Designing a nanobody against a 2Fe-2S ferredoxin

The target is a 2Fe-2S ferredoxin from Alphaproteobacteria, a member of a family of small electron carriers. Its site spans a glutamate-rich strand, the following loop and a nearby helix.

Target sequence: MKIFAKDRDGKEIEIEGRDGWTIMEMLREAGLPITAECGGACACATCHVYIDPEWVEKLTPASDMEVDMLDMALAVEPNSRLSCQLTCSEELDGIKVTLAPE

Starting nanobody: QVQLQQSGGGLVQAGGSLRLSCAASGRDFRILYTGWFRQAPGKEREFVGGISLIFDRTTYADSVRGRFTISRDDAKATVYLQMNSLKPEDTAVYYCATLISRDEDGTLVVRWIWGQGTQVTVSS

The two are predicted to dock like this:
């Protein structure tokens, strides 16, 4: 599956995802500046991304835990998600994400 | 283009050790991560362990933790899988897979390159 990412400077990155890995893990391993201080344990909001509007309704809804963590993030928008809570799968092929401002 | 060359497999008795190598060659790319995977006949490919070259972090599947160690030699662009205390259930074809990046006309393209596979057979 493929991930289309945009960093905070607008640079476009195409990433071949790996099934079972999180979007956060792929962004980090691809070298994008995503902090993920808790390592994907959903105990921080440092893996914050914006989901392209065409994809928002296709995703598994954020859990109560994710929503609570997002409340601690800056620049939260209706299309905000924690990328550690999104798992690479065939259903997400072509997903578009943008790193949130910090 | 980037190519991976694997080496170091073979036949070993239970309790023995083997060291697998995954050497990258090519130009105009950056190596980001190397993972080891294995596939036994009739089974799905499973993750064994990996190393992030960016974060200098290793991870291991529970089934091999404490027995397998991943290391690297950056000068040789090579990642190693040291397998100790081998068991018959470790018998599989082992693959290395390397996540690489290249800048392609202003777009950074990040993709997996797979090695050819190495047979490891552990006899009881």
């Amino acid at each position: 599956m493929k991930i289309f990412a945009k960093d905070r400077d607008g640079k476009e990155i195409e990433i071949e995802g790996r099934d079972g890995w999180t979007i956060m893990e792929m962004l980090r391993e691809a070298g994008l500046p995503i902090t993920a201080e808790c390592g994907g344990a959903c105990a921080c909001a440092t893996c914050h991304v914006y989901i392209d509007p065409e994809w928002v309704e296709k995703l598994t809804p954020a859990s109560d835990m994710e929503v609570d963590m997002l409340d601690m993030a800056l620049a939260v928008e209706p299309n905000s998600r924690l990328s550690c809570q999104l798992t690479c799968s065939e259903e997400l092929d072509g997903i578009k994400v943008t790193l949130a401002p910090e | 283009q980037v190519q991976l060359q694997q080496s170091g497999g073979g036949l070993v008795q239970a309790g023995g050790s083997l060291r697998l190598s995954c050497a990258a060659s090519g130009r105009d790319f950056r190596i980001l991560y190397t993972g080891w995977f294995r596939q036994a006949p009739g089974k799905e490919r499973e993750f064994v362990g990996g190393i992030s070259l960016i974060f200098d972090r290793t991870t291991y599947a529970d089934s091999v933790r404490g027995r397998f160690t991943i290391s690297r030699d950056d000068a040789k662009a090579t990642v190693y899988l040291q397998m100790n205390s081998l068991k018959p259930e470790d018998t599989a074809v082992y693959y290395c897979a390397t996540l690489i990046s290249r800048d392609e006309d202003g777009t950074l393209v990040v993709r997996w390159i797979w090695g050819q596979g190495t047979q490891v057979t552990v006899s009881s």

All structures and binding effects here are calculated and still await experimental testing. Numbering is sequential along each chain, with no antibody scheme applied. Each step makes substitutions in the template, the best nanobody so far.

1. What does L32Q/V110P, in CDR1 and CDR3, do? Prediction: a large loss, with no reliable pose. Both original residues touch the target's A30, and V110 also forms backbone hydrogen bonds with target E14 and E16. Proline lacks an amide hydrogen and could disrupt this strand pairing, though Q32 may contribute too.

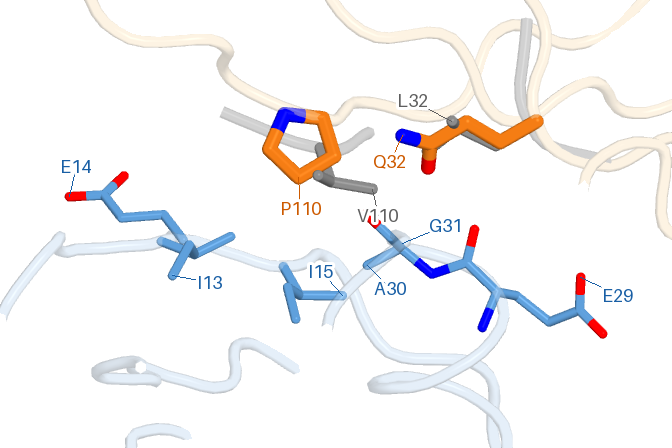
V110P/L32Q overlaid on the earlier pose near target I13, E14, I15, E29, A30 and G31, with old side chains gray, new ones orange and target residues blue. Throughout, dashed lines are the polar contacts of just the one model drawn; some don't hold up in repeat predictions, and the text doesn't count them.

2. How does L32G/V109I fare? Prediction: binding is much weaker, and the nanobody has no convincing placement. Glycine removes the side chain that covers target A30 and may loosen CDR1. V109 only grazes target E14, but its replacement cannot be cleared of blame.

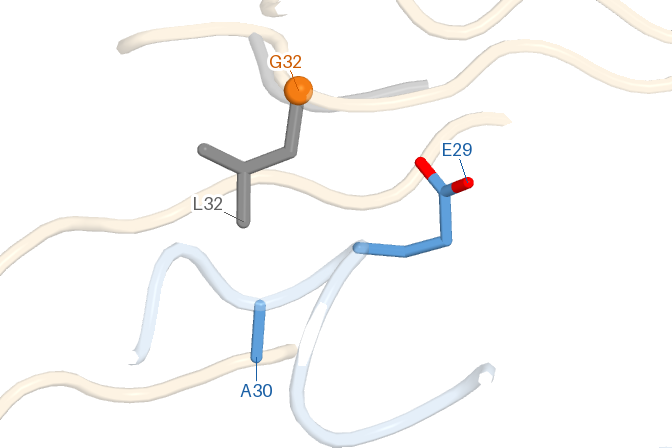
L32G overlaid on the earlier pose, beside target E29 and A30.

3. What happens with F55L in CDR2? Prediction: affinity is higher, and this becomes the template. Leucine rests against target R28 as phenylalanine did, while the nanobody's W112 loses contact with target M26. The smaller side chain may fit the helix more comfortably, but the contacts do not clearly explain the gain.

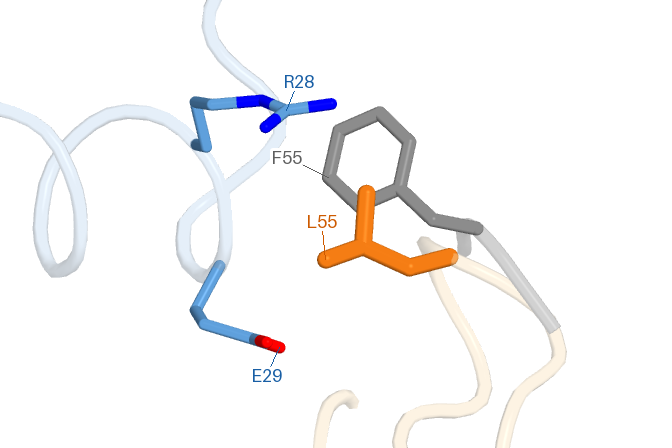
F55L beside target R28 and E29.

4. What about W112Q in CDR3? Prediction: the modelled interface deteriorates sharply, leaving no dependable pose. W112 hydrogen-bonds with target E16 and lies against E16 and R18. Glutamine can also form hydrogen bonds, so the missing ingredient is probably the broad, rigid indole ring.

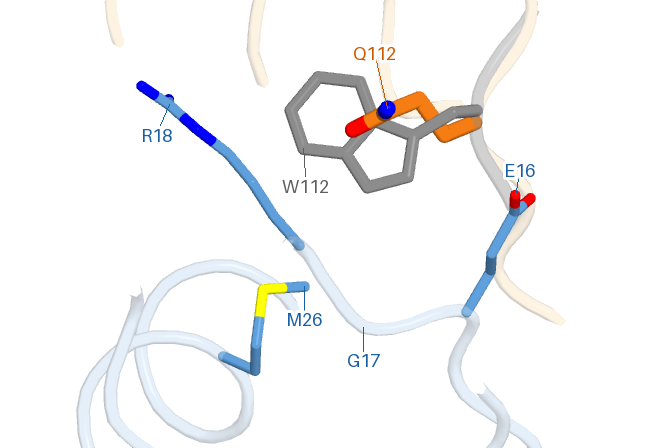
W112Q overlaid on the earlier pose, with target E16, G17, R18 and M26.

5. How does CDR3 respond to L108H/V109I? Prediction: affinity is far lower, and the binding arrangement is uncertain. L108 pairs its backbone with target E12 and E14 and leans on I13. A polar ring may suit that greasy neighbor poorly, although V109I, shared with step 2, could also be responsible.

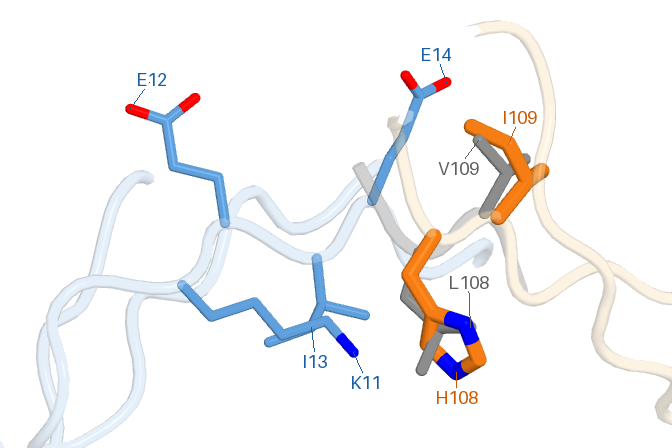
L108H/V109I alongside target K11, E12, I13 and E14.

6. What follows from S52Q/L108W? Prediction: binding weakens greatly, with no settled pose. In CDR2, the short S52 hydrogen-bonds to target E29, and glutamine may overshoot it. Tryptophan could separately crowd the strand near target I13.

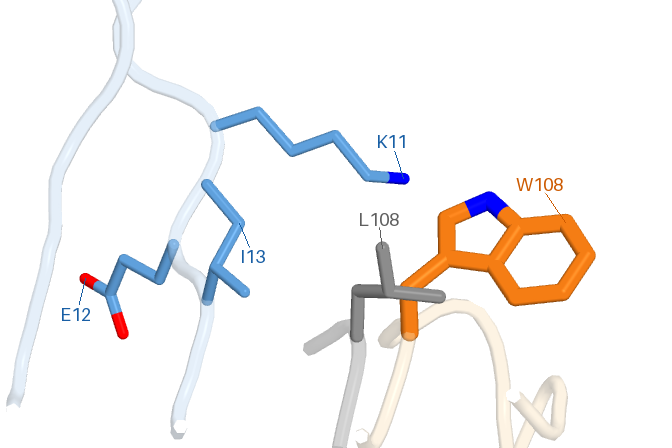
L108W overlaid on the earlier pose, near target K11, E12 and I13.

7. What does D103E/T107I do in CDR3? Prediction: binding is stronger, and both substitutions enter the template. D103 hardly reaches target K11, whereas the longer glutamate forms a salt bridge with it. Position 107 shifts its contact from target E12 to E14. The new charge pair is a plausible cause, but neither substitution is tested alone.

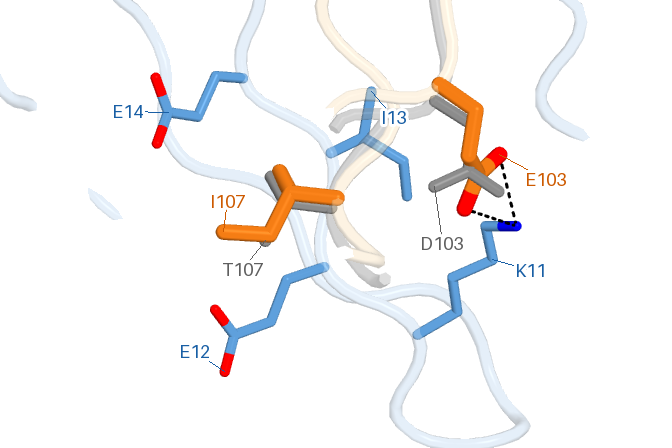
T107I/D103E along target K11, E12, I13 and E14.

8. What is the effect of L99I in CDR3? Prediction: a large loss. Leucine nestles against target M26 and E29, while isoleucine only brushes them. The two are isomers, so shape is the likely issue: branching closer to the backbone seems to leave this patch poorly filled.

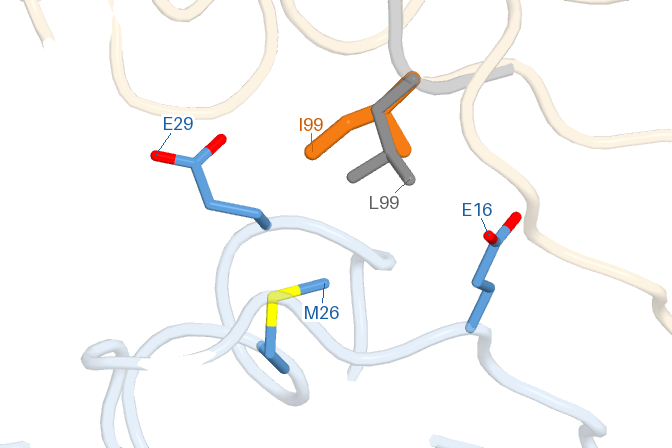
L99I near target E16, M26 and E29.

9. How does L32H/I107R compare? Prediction: the modelled interface improves, and the pair is carried forward. Histidine keeps the contact with target A30 and adds a hydrogen bond to the backbone of target E29. Arginine touches target E12 and forms a salt bridge with E14, complementing the acidic strand. Either or both could account for the gain.

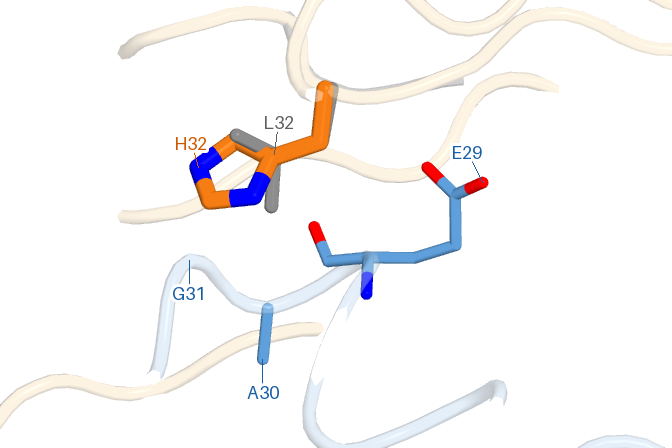
L32H beside target E29, A30 and G31.

10. What comes of S52R/L99I? Prediction: binding is far weaker, and no trustworthy pose emerges. Arginine might attract target E29, but it is much bulkier than the serine bonded there. Since L99I is already costly alone, this says little about position 52.

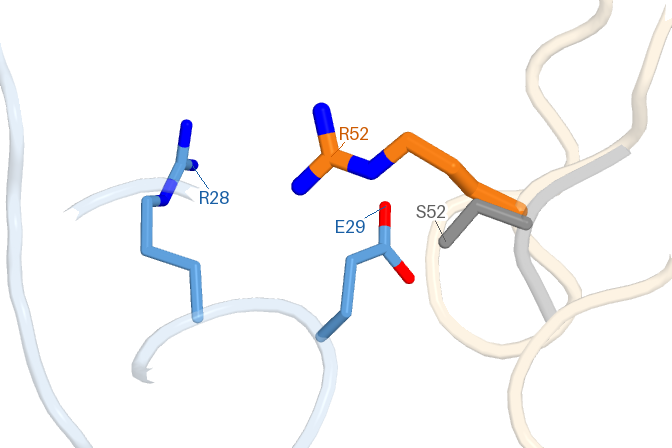
S52R overlaid on the earlier pose, near target R28 and E29.

11. What about Y33N/R57K, in CDR1 and CDR2? Prediction: affinity is essentially unchanged, so the template stays. Asparagine gives up tyrosine's contact with target W21 but keeps touching E29 and adds a hydrogen bond to it. R57 sits near the like-charged target R28, whereas lysine makes no lasting contact. These gains and losses may cancel.

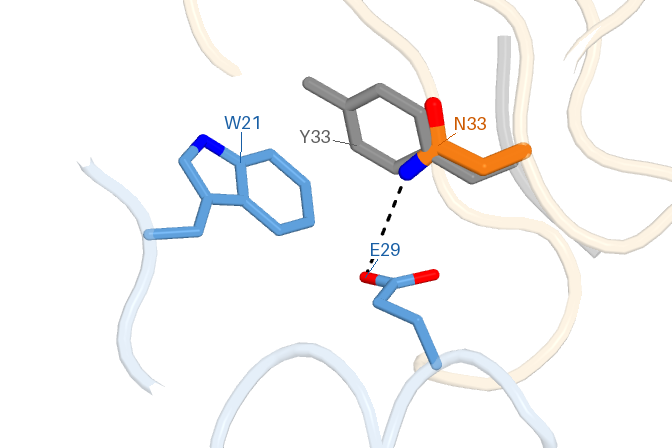
Y33N beside target W21 and E29.

12. How does Y33I/E103S fare? Prediction: affinity is much lower. Isoleucine still touches target W21 and E29, but serine loses the salt bridge to target K11. Elsewhere, the nanobody's L55 leaves target R28, while its I54 and V109 pick up target E29 and E14, respectively. The lost charge pair may matter, though altered packing could too.

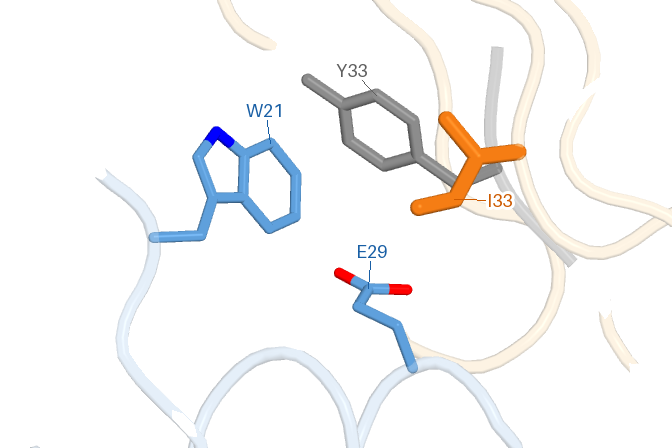
Y33I beside target W21 and E29.

13. What does R111H do in CDR3? Prediction: binding is about the same, and R111 is retained. Arginine only skims target E16, while histidine sits against it. Closer contact may be offset by the loss of positive charge near an acidic strand.

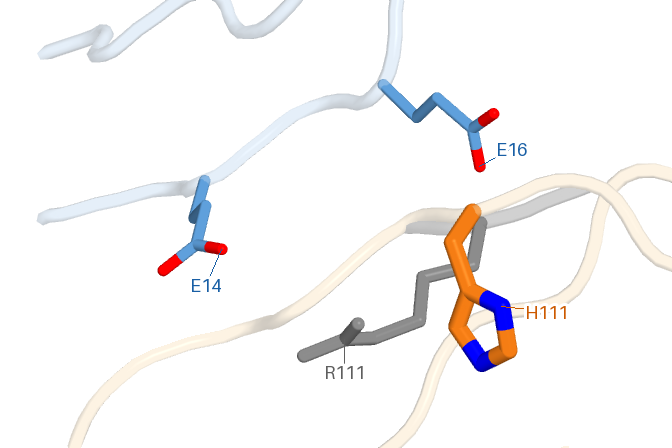
R111H near target E14 and E16.

14. What happens with L55W/L99K? Prediction: a large loss, in a different pose. The template's leucines cover target M26, R28 and E29. W55 instead meets target D68, M69, D71 and M72, while K99 hydrogen-bonds to the backbone of target V67 and forms a salt bridge with D71. Added bulk and charge probably fit the original site poorly, and the new contacts do not compensate.

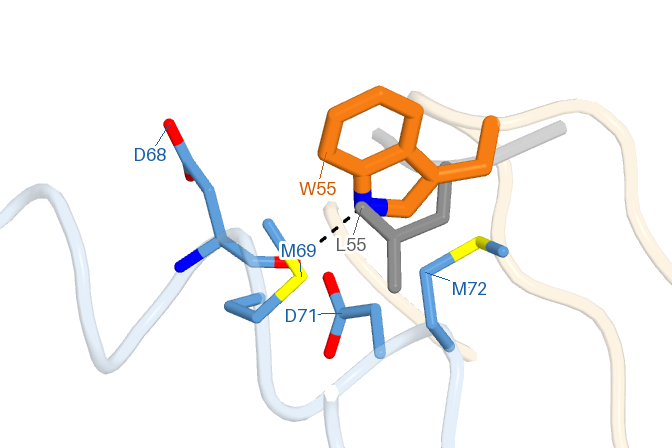
L55W with the old binder overlaid on the new pose, near target D68, M69, D71 and M72.

15. How does CDR3 take L99F/L108Y? Prediction: binding is weaker. F99 keeps target M26 and E29 and reaches I15 and A30, while Y108 adds target K11 and the nanobody's R111 gains target E16. However, position 108 loses its backbone bond to target E12, and the nanobody's V110 loses target I15. The rings seem to add contact at the expense of the strand's fit.

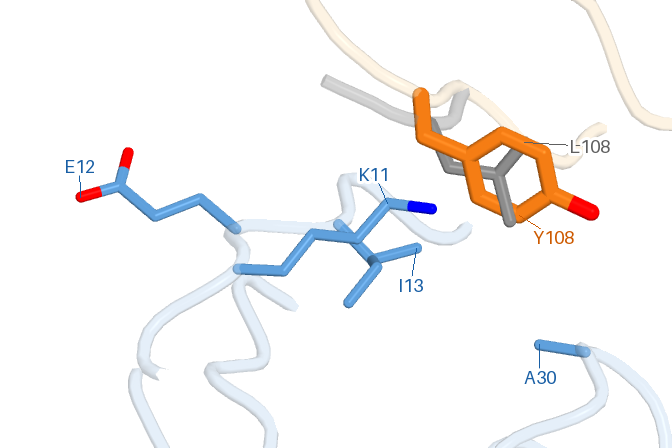
L108Y among target K11, E12, I13 and A30.

16. What is the result of S52D/L108F? Prediction: the modelled interface deteriorates badly, with no credible pose. Aspartate puts a negative charge where serine donates a hydrogen bond to target E29, which invites repulsion. Phenylalanine may also disturb the strand beside target I13, and the two effects cannot be separated.

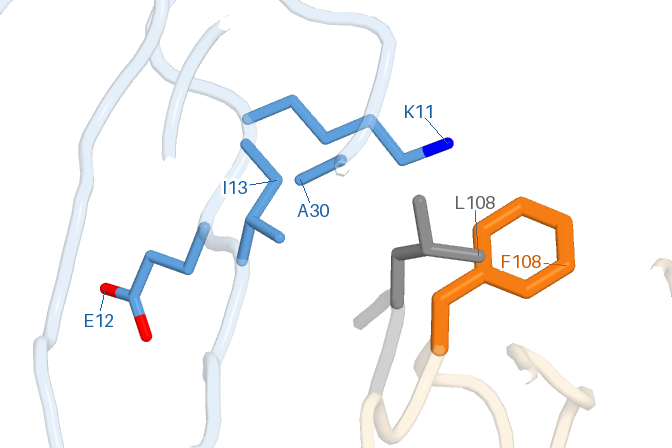
L108F overlaid on the earlier pose, near target K11, E12, I13 and A30.

17. What about L53F/R107T, in CDR2 and CDR3? Prediction: no appreciable change in affinity, and neither is kept. Position 53 makes no persistent target contact either way. Threonine loses the salt bridge to target E14 but touches E12 and I13, and the nanobody's I54 gains target E29 and G31. That salt bridge therefore looks replaceable, at least in this combination.

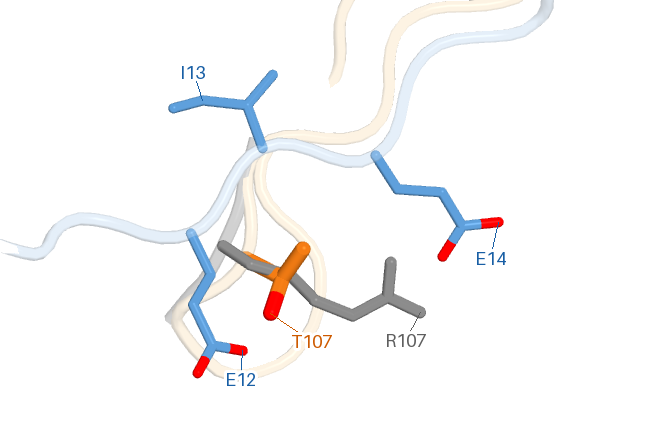
R107T alongside target E12, I13 and E14.

18. How does S52G/L99I compare? Prediction: binding is much weaker, and the pose is unresolved. Glycine removes the hydroxyl that bonds to target E29, while isoleucine repeats the substitution that loosened contact with target M26 and E29 in step 8. Glycine's own cost remains unknown.

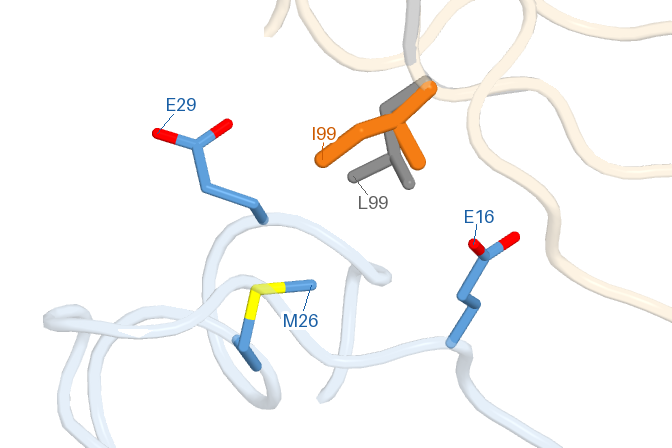
L99I overlaid on the earlier pose, near target E16, M26 and E29.

The best design is the template from step 9, which differs from the start by L32H/F55L/D103E/T107R. Its predicted binding is far stronger than the starting nanobody's, and its interface is modelled with confidence.

Final nanobody: QVQLQQSGGGLVQAGGSLRLSCAASGRDFRIHYTGWFRQAPGKEREFVGGISLILDRTTYADSVRGRFTISRDDAKATVYLQMNSLKPEDTAVYYCATLISREEDGRLVVRWIWGQGTQVTVSS

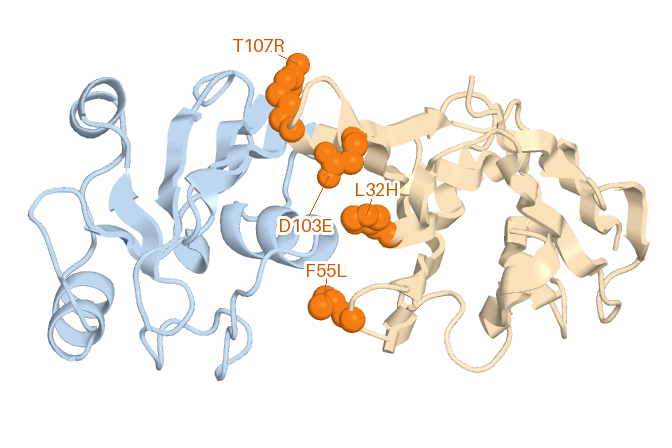
The whole final complex, with the target pale blue, the nanobody pale orange and side chains that differ from the start shown as orange spheres.

So what does this target want? The predictions favor a CDR3 that pairs backbone to backbone with target E12, E14 and E16, using L108 and V110 to cover target I13 and I15 and the large ring of W112 to meet E16, R18 and W21. Against the target helix, they favor leucine at nanobody positions 99 and 55. These two and W112 have the clearest support, from single substitutions.

Evidence from paired substitutions points to a small hydrogen-bond donor at 52 for target E29, histidine at 32 for that residue's backbone, and glutamate at 103 to reach target K11. Position 107 accepts arginine or threonine in the combinations tried, 111 tolerates histidine, and 33 accepts asparagine alongside K57.

The predictions argue most directly against isoleucine at 99 and glutamine at 112. With less certainty, they discourage proline at 110, rings at 108, isoleucine at 109, glycine or glutamine at 32, acid or bulk at 52, and tryptophan at 55 combined with lysine at 99. Extra contacts appear most useful when they leave the strand pairing and the fit against the helix intact.